# Substitutions in a minibinder against Rickettsia massiliae NusB

The binder covers a surface of helices and loops on the transcription antitermination protein NusB from Rickettsia massiliae, where hydrophobic side chains lie among polar and acidic ones. It is a 77-residue minibinder that meets this surface mainly through its first and third helices.

Target sequence: MSSNKINKKSIARIAAVQAIYQNILQNNDDMDDIMQNVLSFYQNNNSITDLPENLKISLSISHFKMLVKSVFENINKLDEIIDNHLTNDKDPAHMPILLRALLRVSICELLFCPTTPAKVVINEYTDIANDMLNEHEIGFVNSVLDKIAKEHTRLI

Starting binder sequence: MARRVFSPEERREAKREFIEVWRAYDRIVDYPEDYTPEERAEALRRVKEKAEALLERYGSPPYMGVMLRFFLKVLPN

Computed backbone of the complex, before any changes:
């Protein structure tokens, strides 16, 4: 009976995607306000009733803050990478907000957070994408992350 | 004990319906010329109502419920 255990860093990754989602959705560039809002969301038991009981207070705050700060510091480069993977007939301005948020965080962790092995990064964000994106978008996420991992050789 | 176990087909249907909430919102943002201010406010209200109904109906797939509750918290009025 294997179960998918969600750990402190897995929740931190979801929380980081939520922070970047709020940044885009509200056009809100106040990183500290956003981080505080996300952390207060996780302190409210009604918000997280869907998480397993053993994980409801398990958010890795340090990993969450590191991810959000890194995305904000590199946002222009991250968007350039994302947009360069689109086909010529796609308008970057119309990318679904959730997809862009997930790509910003995942690419950022892959490129700028060397303590996490690339295979772990790809697997964690694929699991997140499987729960909230359609099959075409999941394939796009996997394609982008795999290509970046191969090109930057920080693996292994 | 309250947690439901969904079949693979139920999970796929829940996911499809949850994704339609994001896409409905994205459509409002991407095509502002299709809406008067009053029409935009009504469209946003309907997206919020759909999100709330889906949470009530499906509850608990990992990540999906947490993301949708957060969406409701940050959705513009």

Every structure and every effect on binding described here is predicted by computation rather than measured. Each round makes its substitutions in the best design so far, beginning with the starting binder.

## Round 1: threonine in place of Lys73, serine in place of Val74

This variant is expected to be a weaker binder, so the starting design stays. In the third helix, Thr73 still rests against target Phe41 but loses lysine's hydrogen bond to target Asn37. Val74 fits against target Tyr21, Gln22 and Leu25, with a backbone hydrogen bond to Gln26, whereas serine only grazes Gln22. The binder shifts, plausibly through lost hydrophobic packing, although neither substitution is tested alone.

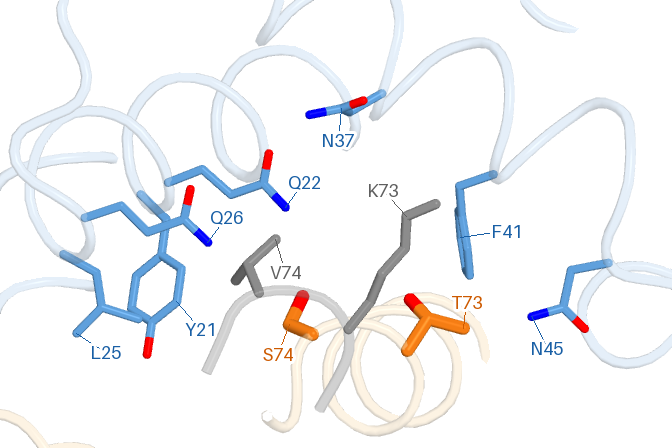
Serine in place of Val74 and threonine in place of Lys73 (old side chains gray, new orange), with target Tyr21, Gln22, Asn37 and Phe41 in blue. Dashes in these pictures mark polar contacts in a single prediction; a bond that most other predictions lack is treated as absent in the text.

## Round 2: asparagine in place of Gly65, asparagine in place of Arg69

A far weaker binder is expected, and the pair is dropped. In the starting third helix, Gly65 brushes target Asp50, while Arg69 forms a salt bridge with it and lies against target Phe41 and Ser47. The variant cannot be placed reliably on NusB, so its contacts offer no explanation. Crowding at position 65 and lost packing at 69 are both possible.

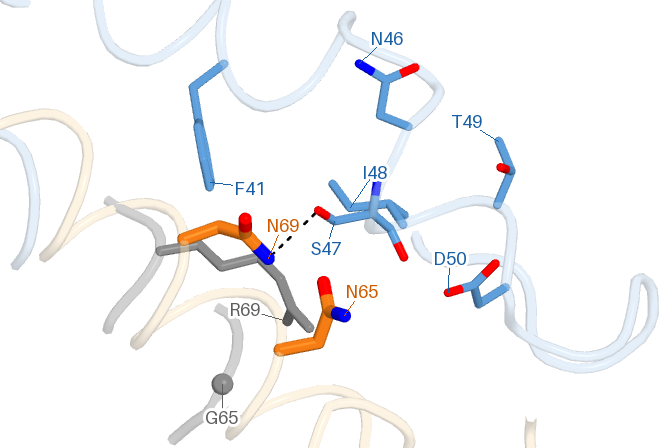
Asparagine in place of both Arg69 and Gly65, with target Phe41, Ser47 and Asp50.

## Round 3: leucine in place of Tyr25, glutamine in place of Asp30

The result is expected to be a far stronger binder and becomes the best design so far. In the first helix, the new leucine keeps tyrosine's contact with target Leu25 but gives up target Ile97, which binder Asp26 and Val29 now engage. Gln30 retains aspartate's packing against target His94 and adds hydrogen bonds to the backbone of target Ala93 and Met95. A longer, neutral side chain that donates hydrogen bonds may suit this loop, but either substitution could drive the gain.

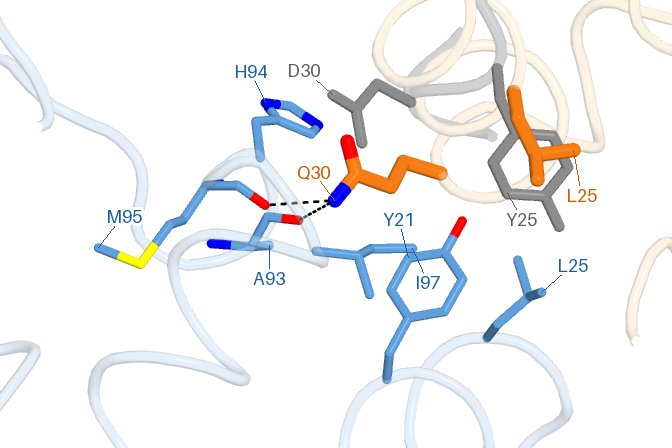
Glutamine in place of Asp30 and leucine in place of Tyr25, with target Leu25, Ala93, His94, Met95 and Ile97.

## Round 4: valine in place of Leu25, histidine in place of Pro62

Predicted binding is about the same, and neither substitution is kept. The shorter valine only skims target Tyr21 and Leu25, while position 62, in the third helix, makes no lasting contact as proline or histidine. Close packing at binder position 25 thus appears dispensable.

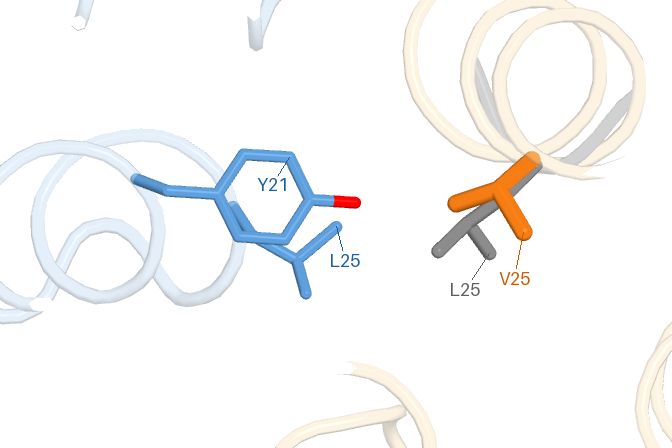
Valine in place of binder Leu25, with target Tyr21 and Leu25.

## Round 5: lysine in place of Ser60, lysine in place of Pro62

This design is expected to be a comparable binder and is set aside. Loop residue Ser60 scarcely reaches target Asp50, whereas Lys60 packs and hydrogen-bonds with target Thr49 and Asp50. Lys62 adds a salt bridge to target Asp127. Positive charges suit these acidic neighbours, but contacts lost along the binder's first helix may offset them.

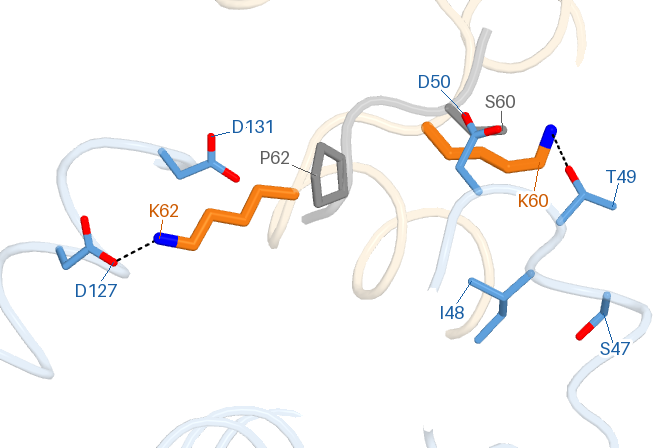
Lysine in place of both Ser60 and Pro62, with target Thr49, Asp50 and Asp127.

## Round 6: phenylalanine in place of Trp22, arginine in place of Val66

A slightly stronger binder is expected, and both substitutions carry forward. In the first helix, Phe22 meets target Tyr21 and Leu98 as tryptophan does. In the third, Arg66 keeps valine's contact with target Tyr42, trades target Phe41 for Ile57 and forms a salt bridge with target Asp50. Arginine's reach and charge may help, though its contribution is not isolated.

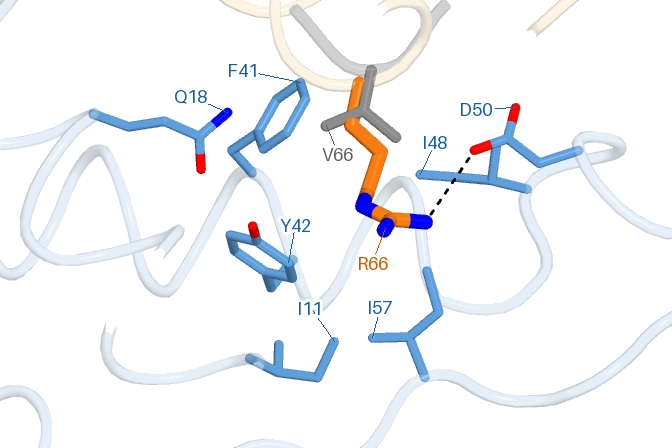
Arginine in place of Val66, with target Phe41, Tyr42, Asp50 and Ile57.

## Round 7: leucine in place of Pro61, alanine in place of Leu75

This variant is expected to be a stronger binder and takes over as the best design so far. Both positions lie in loops. Leu61 loses proline's faint contact with target Asp50, and Ala75 gains an equally faint one with target Leu25. These contacts do not explain the gain. It may be indirect, since binder Lys15, Phe18 and Tyr63 gain packing against target Asp131, Leu98 and Ile128, respectively.

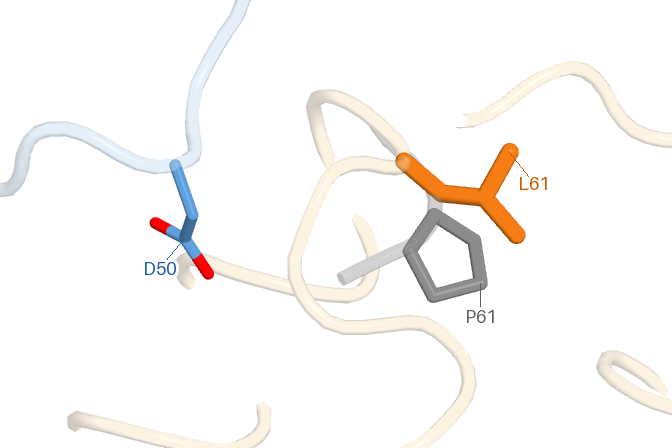
Leucine in place of Pro61, with target Asp50.

## Round 8: alanine in place of Arg23, leucine in place of Arg69

Expected binding hardly changes, so both arginines stay. In the first helix, Ala23 gives up contact with target Pro96 and a salt bridge to target Glu137. Leu69 loses the salt bridge to target Asp50 but keeps target Phe41 and adds Ile48. Neither charge pair looks essential, and leucine may stand in for the hydrocarbon stem of Arg69.

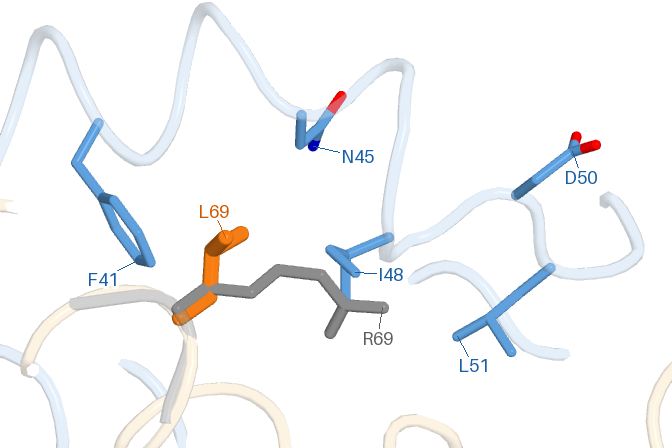
Leucine in place of Arg69, with target Phe41, Ile48 and Asp50.

## Round 9: serine in place of Tyr63, leucine in place of Asn77

A binder of similar strength is expected, and the pair is not retained. In the third helix, Tyr63 lies against target Ile6, Ile14, Ile128 and Asp131. Serine keeps only Asp131, adding a hydrogen bond to it. That bond and a new salt bridge from binder Arg4 to target Asp50 may compensate for the missing ring. Terminal position 77 has no stable contact in either form.

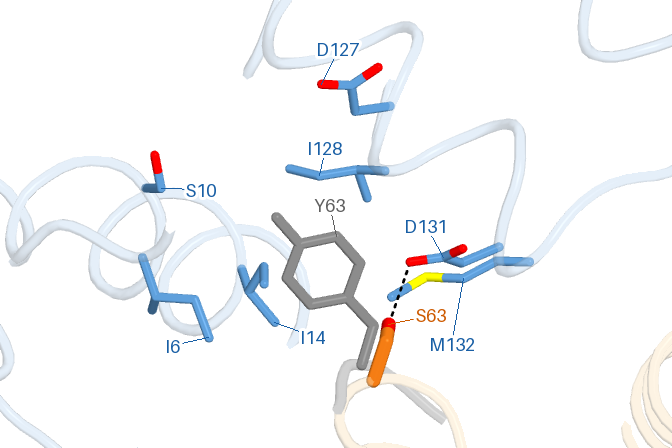
Serine in place of Tyr63, with target Ile6, Ile14, Ile128 and Asp131.

## Round 10: glutamate in place of Lys15, valine in place of Asp26

This design is expected to be a far weaker binder and is discarded. In the first helix, Lys15 hydrogen-bonds to the backbone of target Asn130 and Leu133, and Asp26 to that of target Ile97. No dependable bound arrangement emerges for the variant. Glutamate cannot donate lysine's hydrogen bonds and may repel target Asp131, while valine's side chain forms none, so either could be responsible.

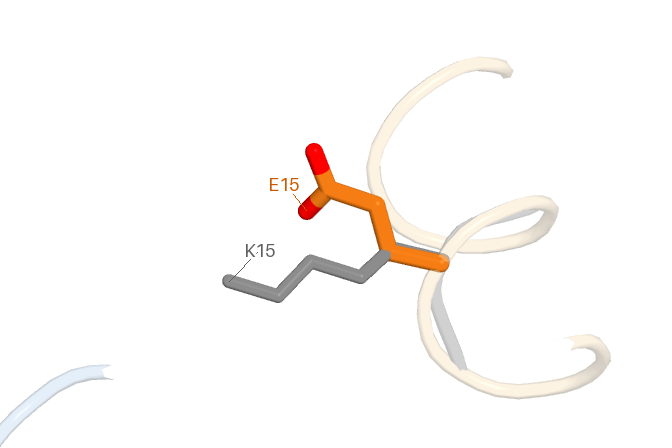
Glutamate in place of Lys15, with the earlier binder superimposed on the new pose.

## Round 11: isoleucine in place of Ser60, isoleucine in place of Phe70

Predicted strength stays about level, and the best design so far stands. Ile60 settles against target Pro52, which serine only brushes. In the third helix, Ile70 keeps phenylalanine's contacts with target Gln18 and Phe41 but loses Gln22 and Val38. A smaller hydrophobic residue seems adequate here, at least alongside Ile60.

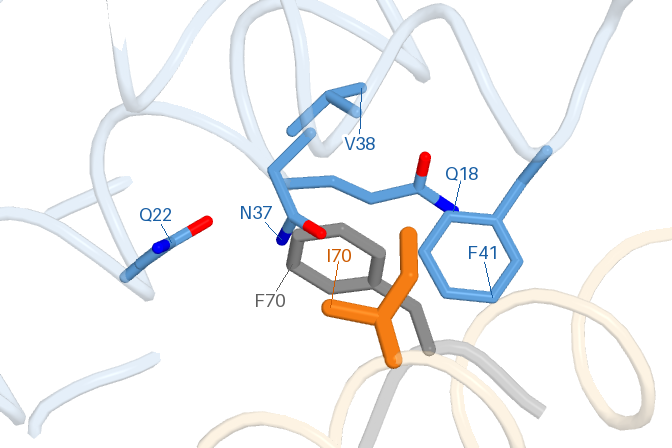
Isoleucine in place of Phe70, with target Gln18, Gln22, Val38 and Phe41.

## Round 12: glutamate in place of Arg46, isoleucine in place of Val74

The variant is expected to bind about equally well and is not adopted. Position 46, in the second helix, has no persistent target contact with either charge. Ile74 reproduces valine's contacts with target Tyr21, Gln22, Leu25 and Gln26, consistent with their similar branched, hydrophobic side chains.

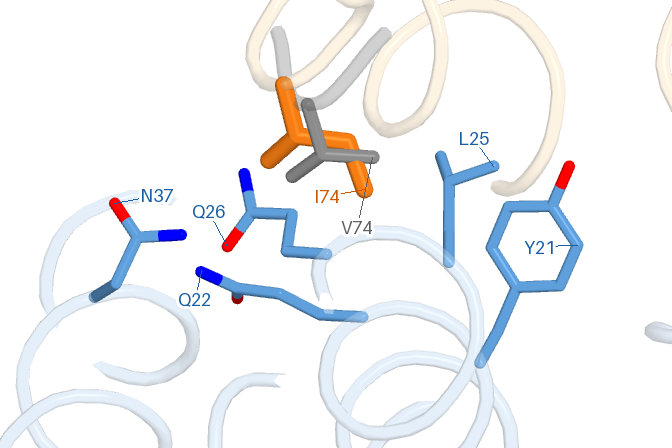
Isoleucine in place of Val74, with target Tyr21, Gln22, Leu25 and Gln26.

## Round 13: leucine in place of Lys73, isoleucine in place of Val74

Neither a stronger nor a weaker binder is expected, and nothing carries forward. Ile74 again mimics valine, while Leu73 holds target Phe41 without the hydrogen bond to target Asn37. That bond therefore seems expendable, which points to Ser74 as the likelier liability in round 1.

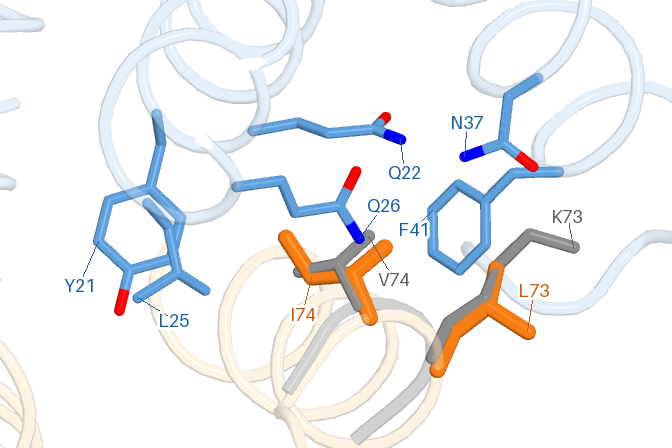
Isoleucine in place of Val74 and leucine in place of Lys73, with target Tyr21, Leu25, Asn37 and Phe41.

## Round 14: leucine in place of Ser60, tyrosine in place of Pro76

Modelled binding is essentially unchanged, and the pair is left behind. Leu60 swaps serine's glancing contacts around target Asp50 for one with target Asn54. Tyr76 loses proline's light touch on target Leu25. Both loop residues probably bury too little surface to matter.

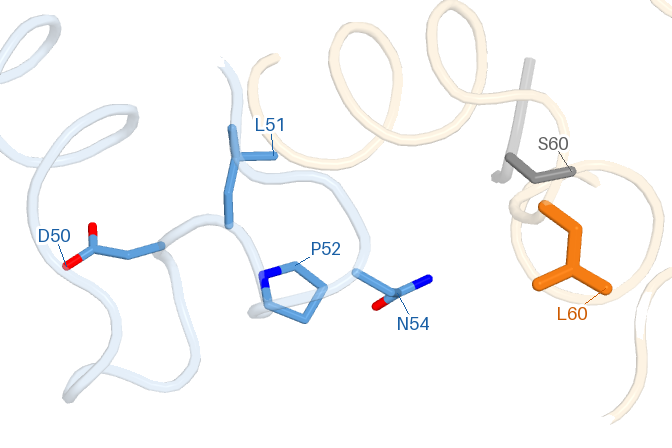
Leucine in place of Ser60, with target Asp50, Leu51, Pro52 and Asn54.

## Round 15: tryptophan in place of Gly59, methionine in place of Val74

This pair is expected to give a similarly strong binder and is not kept. Loop residue Trp59 leans on target Asp50, which glycine only grazes. Met74 preserves valine's contacts and adds packing against target Gln26. The extra bulk brings no evident benefit, perhaps because some first-helix contacts are lost.

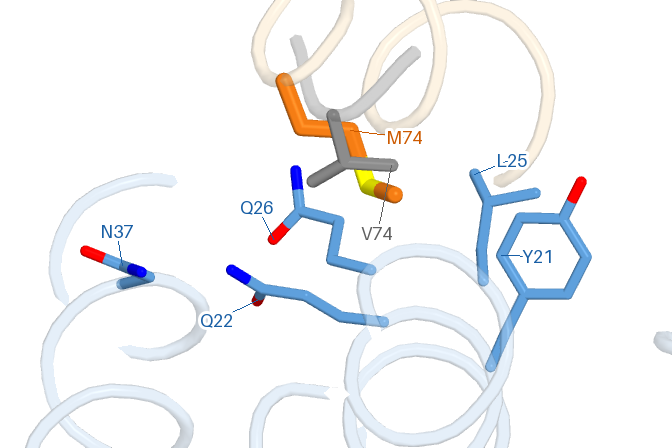
Methionine in place of Val74, with target Tyr21, Gln22, Leu25 and Gln26.

## The resulting design and the preferences of NusB

The best design overall comes from round 7 and is expected to be a far stronger binder than the start. Its new residues are Phe22, Leu25, Gln30, Leu61, Arg66 and Ala75.

Final binder sequence: MARRVFSPEERREAKREFIEVFRALDRIVQYPEDYTPEERAEALRRVKEKAEALLERYGSLPYMGRMLRFFLKVAPN

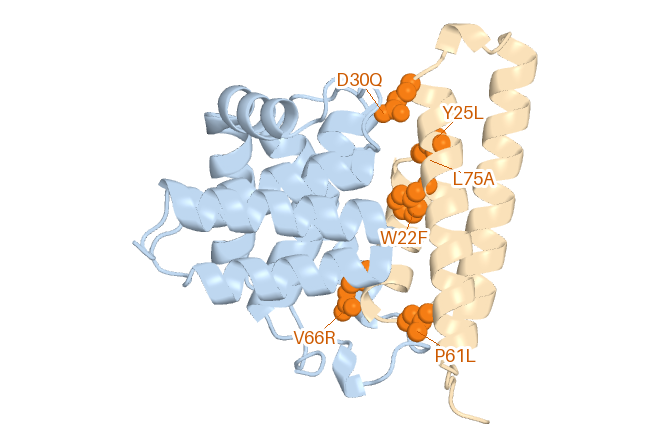
The final complex, with NusB pale blue, the binder pale orange and side chains that differ from the start as orange spheres.

On the binder's first helix, the predictions favor polar side chains that hydrogen-bond to the target's backbone: lysine at 15, aspartate at 26 and glutamine at 30, the last introduced together with leucine at 25. Between them, hydrophobic Phe18, Ile19 and Phe22 cover target Tyr21, Leu98, Met132 and Leu133.

On the third helix, they favor nonpolar packing from Met67, from phenylalanine or isoleucine at 70, and from valine, isoleucine or methionine at 74. Positions 69 and 73 accept a long basic residue or leucine against target Phe41. Arginine suits position 66, where it ends up against target Tyr42 and hydrogen-bonded to the backbone of target Leu55.

Larger side chains at binder positions 59, 60 and 76 bring no predicted gain. The combinations the predictions disfavor are threonine at 73 with serine at 74 and, much more strongly, asparagine at both 65 and 69, or glutamate at 15 with valine at 26.